A helical minibinder against a BON domain protein

The target is a BON domain-containing protein from Acetobacteraceae, or possibly one domain of it: MTSLRARDVMTREVATVQPETPVAAIARMFADRGISAVSVTDAAGALLGIVTESDLIRRLADEDEQPSGWLSRLFDHSVARADRYARSHGIKASEIMTERVITASPGDSAAHVARLMENHRIRRVPITEDGKLLGVVTRSDLVRTLVSREEPQADNLTDEQIHRAVMAAMQREPWADTIHTAIHVQDGVVEFYGFTRSEAVSRALYVLAENVPGVKRVVDRTSHRIRWEPA

The starting binder has 74 residues: MTKEEIDELIKQVKKQIKQRKEVRKKLKKKLKEFAKNGFEDEDKAGFYFRQFLNITIQISRLKEMLKELKEEKQ

The two are predicted to dock like this:
């Protein structure tokens, strides 16, 4: 541990955007890639700031204090038009990013990076040299060096772990080939939305979700007895 | 599809849109609570935010489906 340097543990493939990048595009990256942060860099690769899911959540929360509702409205347009609208009317990365980023050098010890995370209560530290972004150290990068970690108990699963388990269970079942199925998980409650070919498929999904460890309740909001085929 | 089948599908798509908007409203309320409480559980907040984003995209896709169905009925 103490002999490892930031360069030895960092993730080199960092999600980056330019300062002109629309926030809607960043939000799409979060949703599509399952990442929680992007670094904002200039053309030369210099780190200008970061944008996190928390940054976007704060702005979404503040919309009730503003009459515009701008962030929520960005996602009400059709997918085909989203990029054009965002480029002409949207907020840019430079306008929301955190500019005062706690960073470390590639030669710094992993222990020093861990202390930065503790002292500043941050989950990631960009690694820079001469202002240029080289990588990012996350908690996961540091944890990877631990000898062992006790796995969460089945009855202590997080909502994200439940969501993953339900999705995995569905993928193993040939009958679970539903059109436009969506799953929402909150506080151990699994809600199904979408279209199924029959009531029997909807019931099977219900039972499938009930059998996932940690699920407290299942809500079926599927529309059944629909045959949808693209034209 | 017959006009009757198209009408039934339109009703079901409208129902799906309404239900997802209700969930999105609940998610937004929960996300506001995380923001007020200083993100005590950032991983949970991030997961709910990604669900909020995904459901918003799904609503947009359903609205496009609805538009196509209405055009096909004509």
């Amino acid at each position: 541990m103490t002999s490892l340097r930031a360069r030895d543990v960092m993730t080199r493939e960092v999600a980056t955007v330019q300062p002109e990048t629309p926030v809607a595009a960043i939000a799409r990256m979060f949703a599509d890639r399952g990442i929680s942060a992007v670094s904002v860099t200039d053309a030369a690769g210099a780190l200008l700031g970061i944008v996190t899911e928390s940054d976007l959540i704060r702005r979404l929360a503040d919309e009730d204090e503003q009459p515009s509702g701008w962030l929520s409205r960005l996602f009400d347009h059709s997918v085909a038009r989203a990029d054009r609208y965002a480029r002409s009317h949207g907020i840019k990365a430079s306008e929301i990013m955190t500019e005062r980023v706690i960073t470390a050098s590639p030669g710094d010890s992993a222990a020093h990076v861990a202390r930065l995370m503790e002292n500043h209560r941050i989950r990631r530290v960009p690694i820079t040299e001469d202002g240029k972004l080289l990588g990012v150290v996350t908690r996961s990068d540091l944890v990877r060096t631990l000898v062992s970690r006790e796995e969460p108990q089945a009855d202590n699963l997080t909502d994200e772990q439940i969501h993953r388990a339900v999705m995995a269970a569905m993928q193993r079942e040939p009958w679970a080939d539903t059109i436009h199925t969506a799953i929402h998980v909150q506080d151990g409650v699994v809600e199904f939305y979408g279209f199924t070919r029959s009531e029997a498929v909807s019931r099977a999904l219900y039972v499938l979700a009930e059998n996932v460890p940690g699920v407290k309740r299942v809500v079926d909001r599927t529309s059944h007895r629909i045959r949808w085929e693209p034209a | 599809m017959t006009k009757e089948e198209i009408d039934e599908l339109i009703k079901q798509v409208k129902k799906q849109i309404k239900q997802r908007k209700e969930v999105r409203k609940k998610l937004k309320k929960k996300l506001k609570e995380f923001a007020k409480n200083g993100f005590e559980d950032e991983d949970k907040a991030g997961f709910y935010f990604r669900q909020f984003l995904n459901i918003t995209i799904q609503i947009s896709r359903l609205k496009e489906m609805l538009k196509e169905l209405k055009e096909e009925k004509q």

The binder's two helices span two neighbouring parts of the target. A mostly helical part offers nonpolar A27, A31, I57, L60 and F75 alongside acidic E53 and D64. A region of strands and loops offers H184, Y193, G194 and F195. All structures and binding effects here are model predictions, and experiments might show otherwise. Each mutant is compared with the incumbent, the best design so far.

E42S, in the second helix, leaves predicted affinity about the same. The glutamate forms a salt bridge with target R123 and a hydrogen bond with target S54, while serine only grazes R123. Binder E40 moves against target S54, I57 and R58, which may offset the loss. The starting design remains the incumbent.

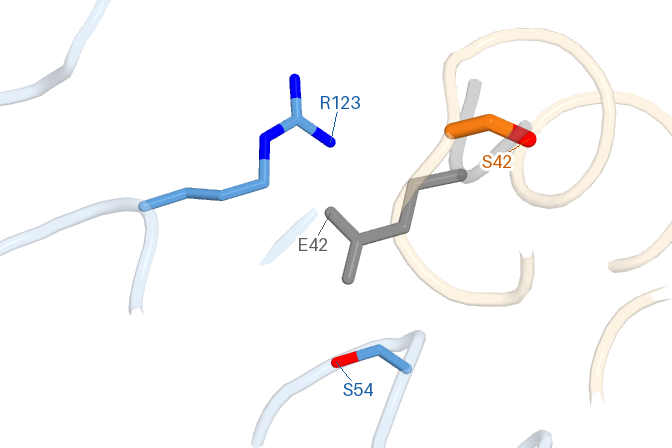
E42S beside target S54 and R123, with the old side chain gray, the new one orange and target residues blue. Each close-up shows one of several predicted models, with close polar atoms joined by dashes; the description keeps to bonds found in a majority of the models.

L53I/Q58F, also in the second helix, is predicted to bind far more tightly. Isoleucine keeps the leucine's contacts with target A27, A31 and F75. Where Q58 hardly reaches target A182, phenylalanine lies against target Y193 and G194. Binder R20 gains a salt bridge to target E191, while binder Q19 and V23 leave Y193. Burial of the new ring is a plausible source of the gain, but neither swap is tested alone. Both are carried forward.

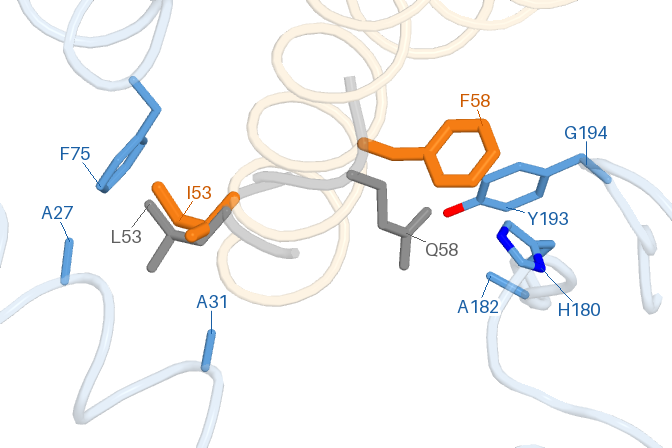
L53I/Q58F with target A27, A31, F75, H180, A182, Y193 and G194.

K28T, in the first helix, makes little difference to predicted binding and is not kept. Lysine rests on target L60, whereas the shorter threonine finds no lasting partner. New contacts from binder F52 and T56 to target L71 and S72 may compensate.

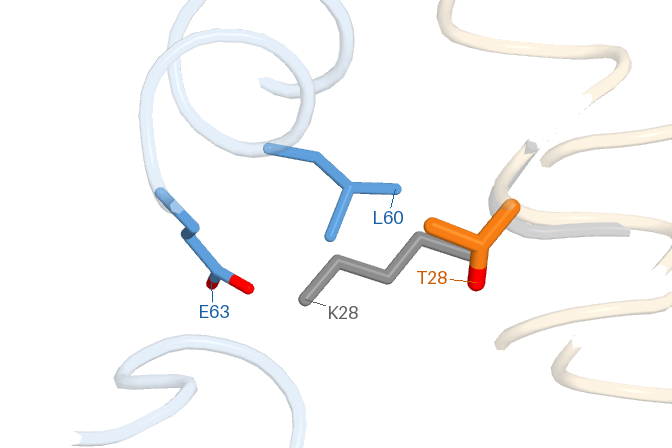
K28T with target L60 and E63.

With E64D, predicted affinity holds level, and the incumbent stays. Shortening this acid late in the second helix moves its contact from target H77 to S78. Binder K28 gains a salt bridge to target D64, while binder I57 and S60 lose interactions with target F75, apparently an even trade.

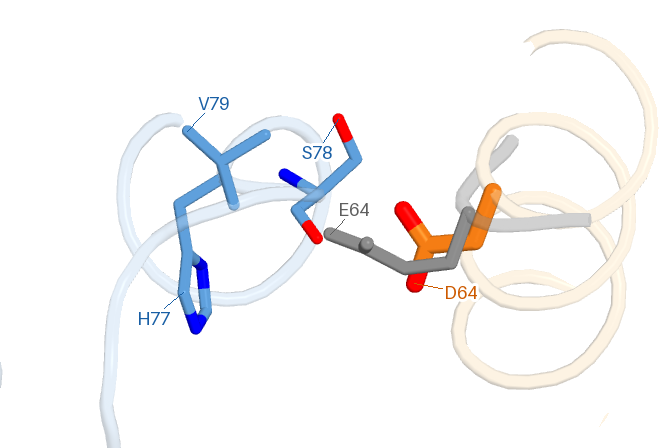
E64D with target H77, S78 and V79.

F49W/L62Y is expected neither to help nor to hurt, and both swaps are set aside. In the second helix, tryptophan covers target E53, L56, I57 and L60 as phenylalanine does, but misses L71. Tyrosine meets target F195 more fully than leucine; binder L9 and V13 also reach that ring as binder Q16 leaves it. Together, the larger side chains seem mainly to redistribute packing.

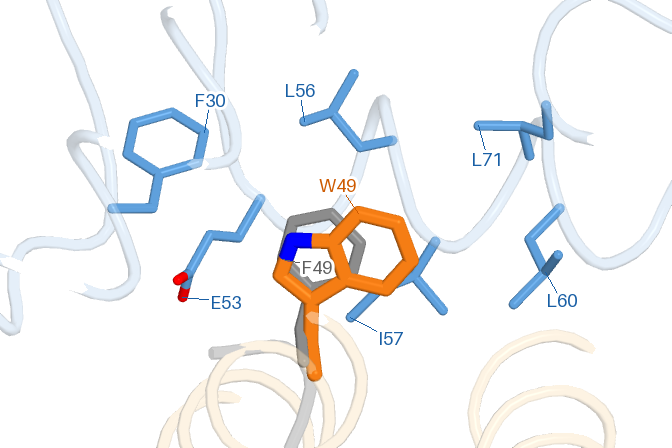
F49W with target F30, E53, L56, I57, L60 and L71.

The E5N mutant is predicted to bind much like the incumbent, which stands. Near the binder's amino terminus, glutamate has no stable target contact, and asparagine only brushes target I226. The position is probably too peripheral for this swap to matter.

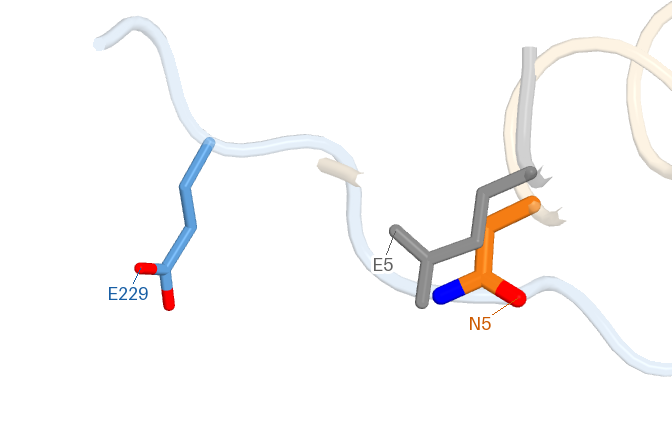
E5N with target E229.

A35Y, late in the first helix, leaves predicted affinity essentially unchanged and is dropped. Alanine scarcely reaches target A61, while tyrosine lies along both A61 and R58. Binder Q12 gains a hydrogen bond to the backbone of target H224. However, binder F39 loses target R58, so the new ring may partly replace an existing contact.

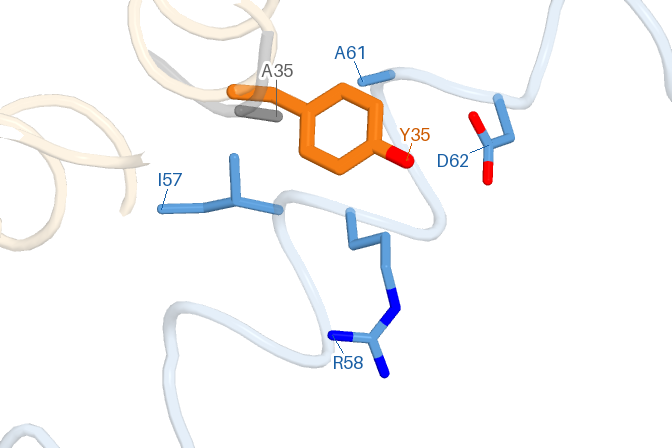
A35Y with target I57, R58, A61 and D62.

With L9Q, early in the first helix, predicted affinity rises. Leucine only skims target F195, whereas glutamine settles against target I226. Binder M65 now meets F195, and binder S60 loses its hydrogen bond to the backbone of target F75. A polar side chain may suit this edge of the interface, although the contacts give no clear explanation. The mutant becomes the incumbent.

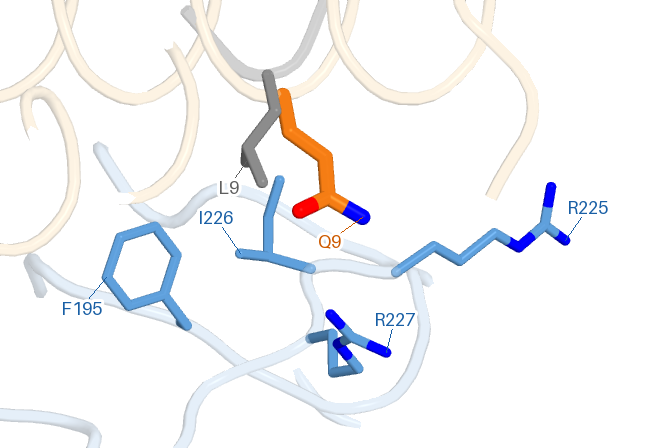
L9Q with target F195, R225, I226 and R227.

V23L, midway along the first helix, is predicted to bind more weakly. Both side chains touch target H184, so the contacts do not explain the loss. The longer leucine may fit less comfortably against the strand. Valine stays.

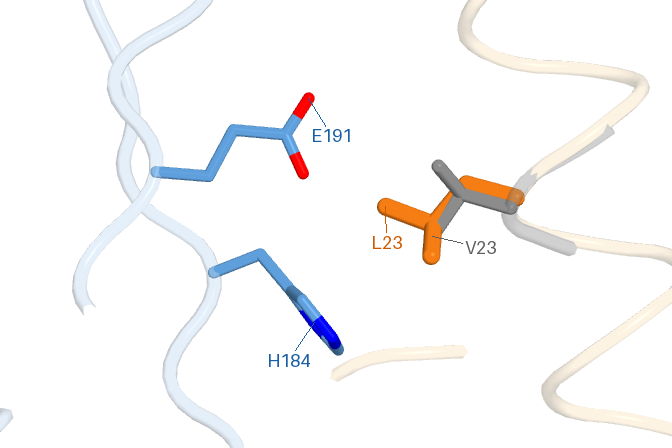
V23L with target H184 and E191.

R20M/L27S, in the first helix, has little net effect on predicted affinity and is not adopted. Arginine pairs with target E191 but sits near the like charge of target R221. Methionine removes both interactions, keeps target Y193 and adds A182, while binder Q19 and V23 return to Y193 and binder F58 leaves it. Serine gives up the leucine's contact with target H184. Binder Q51 also loses its hydrogen bond to H184, and binder F47 its contact with target V185. The swaps may have opposing effects, which this mutant cannot separate.

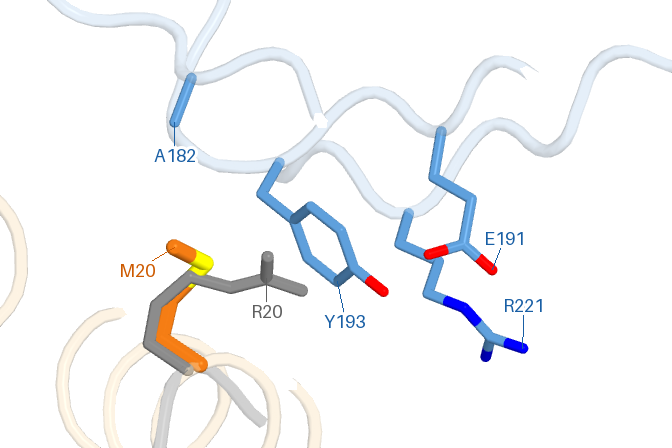
R20M with target A182, E191, Y193 and R221.

Predicted binding is about the same for F52Y, so phenylalanine stays. Either ring extends from the second helix to target L60, and the added hydroxyl finds no evident partner.

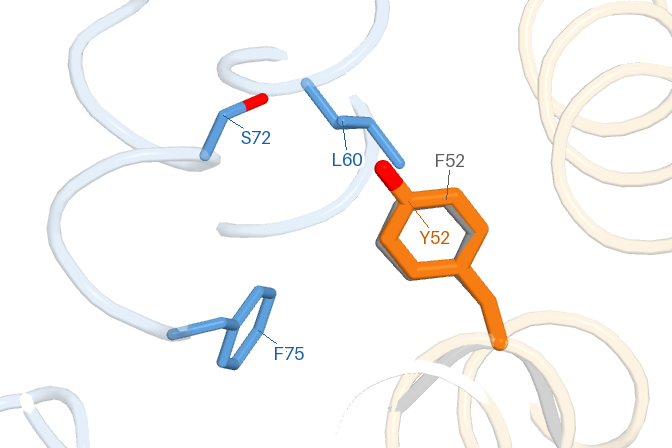
F52Y with target L60, S72 and F75.

K32V, in the first helix, is expected to be roughly neutral and is not kept. Valine preserves the contact with target A61 but cannot form the lysine's salt bridge to target D64. Meanwhile, binder K30 reaches target Q186, and binder S60 regains its bond to the backbone of target F75. The bridge is either worth little or compensated for.

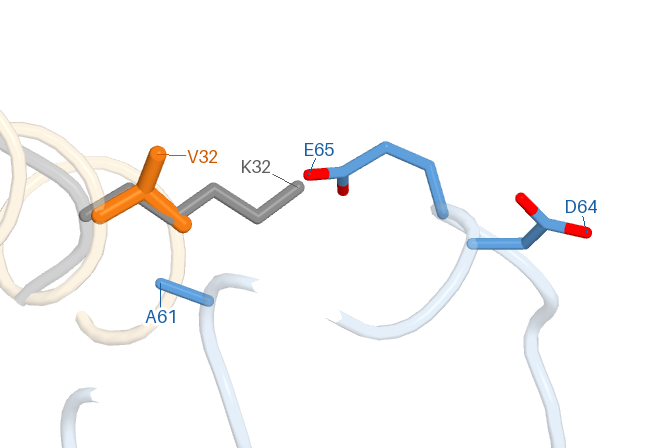
K32V with target A61, D64 and E65.

With F47Y, in the second helix, predicted affinity falls. Phenylalanine sits among target D159, E160, H163 and V185. Tyrosine adds a hydrogen bond to H163 but loses V185, and binder Q51 loses its hydrogen bonds to target H184 and the V185 backbone. Accommodating the hydroxyl seems to disturb neighbouring interactions. Some of these also vanish in the neutral R20M/L27S mutant, but the backbone bond survives there and may be the more important loss. The incumbent keeps F47.

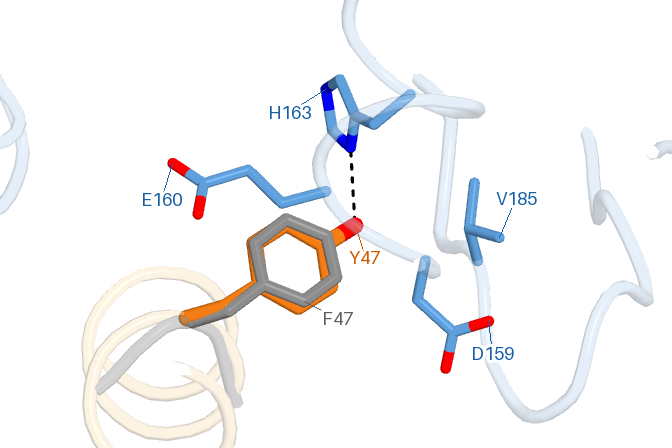
F47Y with target D159, E160, H163 and V185.

K63S hardly shifts predicted affinity and is set aside. Lysine, late in the second helix, leans on target H77, while serine makes no persistent contact. That interaction appears dispensable.

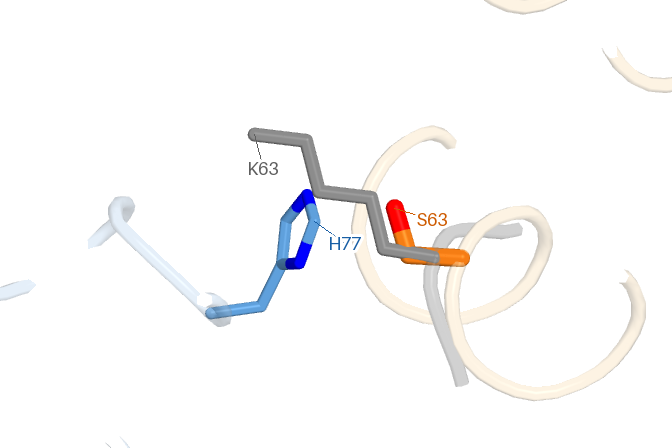
K63S with target H77.

R20L is predicted to bind better and is carried forward. Leucine keeps the first helix against target Y193, giving up the salt bridge to target E191 but ending the close approach of like charges at target R221. Binder Q19 and V23 regain Y193, binder F58 shifts from Y193 to target H180, and binder M65 leaves target F195. Less repulsion and closer packing may account for the gain. Methionine brings similar changes without a net benefit, perhaps because the accompanying L27S cancels it, or because leucine fits better.

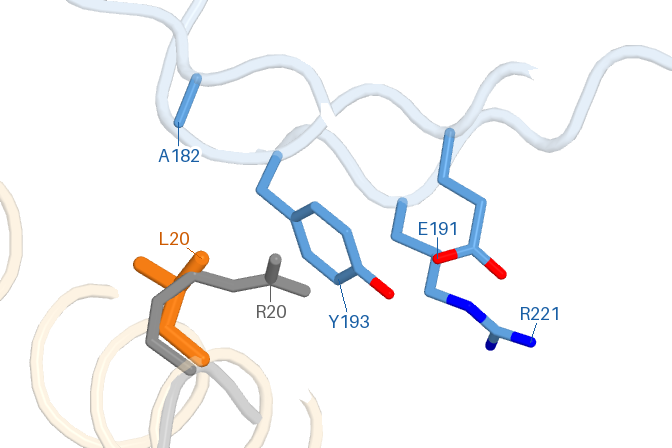
R20L with target A182, E191, Y193 and R221.

The best design overall carries L9Q/R20L/L53I/Q58F and is predicted to bind far more tightly than the start, with a confidently modelled interface.

Its sequence is: MTKEEIDEQIKQVKKQIKQLKEVRKKLKKKLKEFAKNGFEDEDKAGFYFRQFINITIFISRLKEMLKELKEEKQ

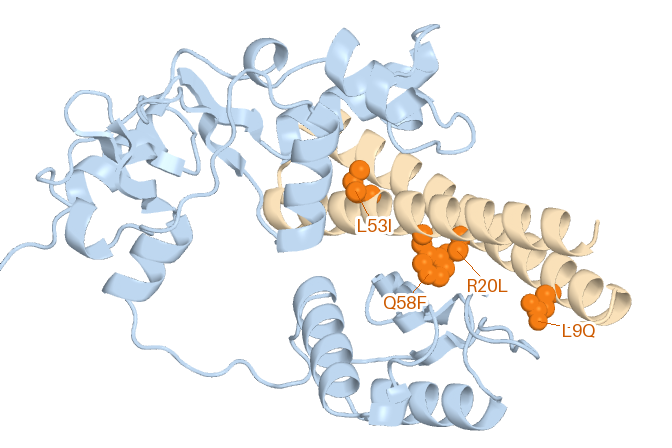
The final complex, with the target pale blue, the binder pale orange and the side chains that differ from the start as orange spheres.

Against this target, the predictions favor nonpolar packing along the strands and their loops. Binder L20 and V23 cover target Y193, and binder F58 lies against target H180, T181, A182 and G194. That phenylalanine is supported only together with binder I53, which faces target A27, A31 and F75. At the edge, glutamine is preferred to leucine at binder position 9, beside target R227.

The favored design also keeps phenylalanine at binder position 47, with binder Q51 hydrogen bonded to target H184 and V185, and aromatic rings at binder positions 49 and 52 near target L60. Binder Q16 bonds to the target backbone at G194 and R221, and binder R50 pairs with target E53 and E160, although neither is tested by a swap. The salt bridges from binder positions 32 and 42 appear replaceable. The predictions argue against arginine at binder position 20, leucine in place of the compact valine at 23, and a hydroxyl on the ring at 47.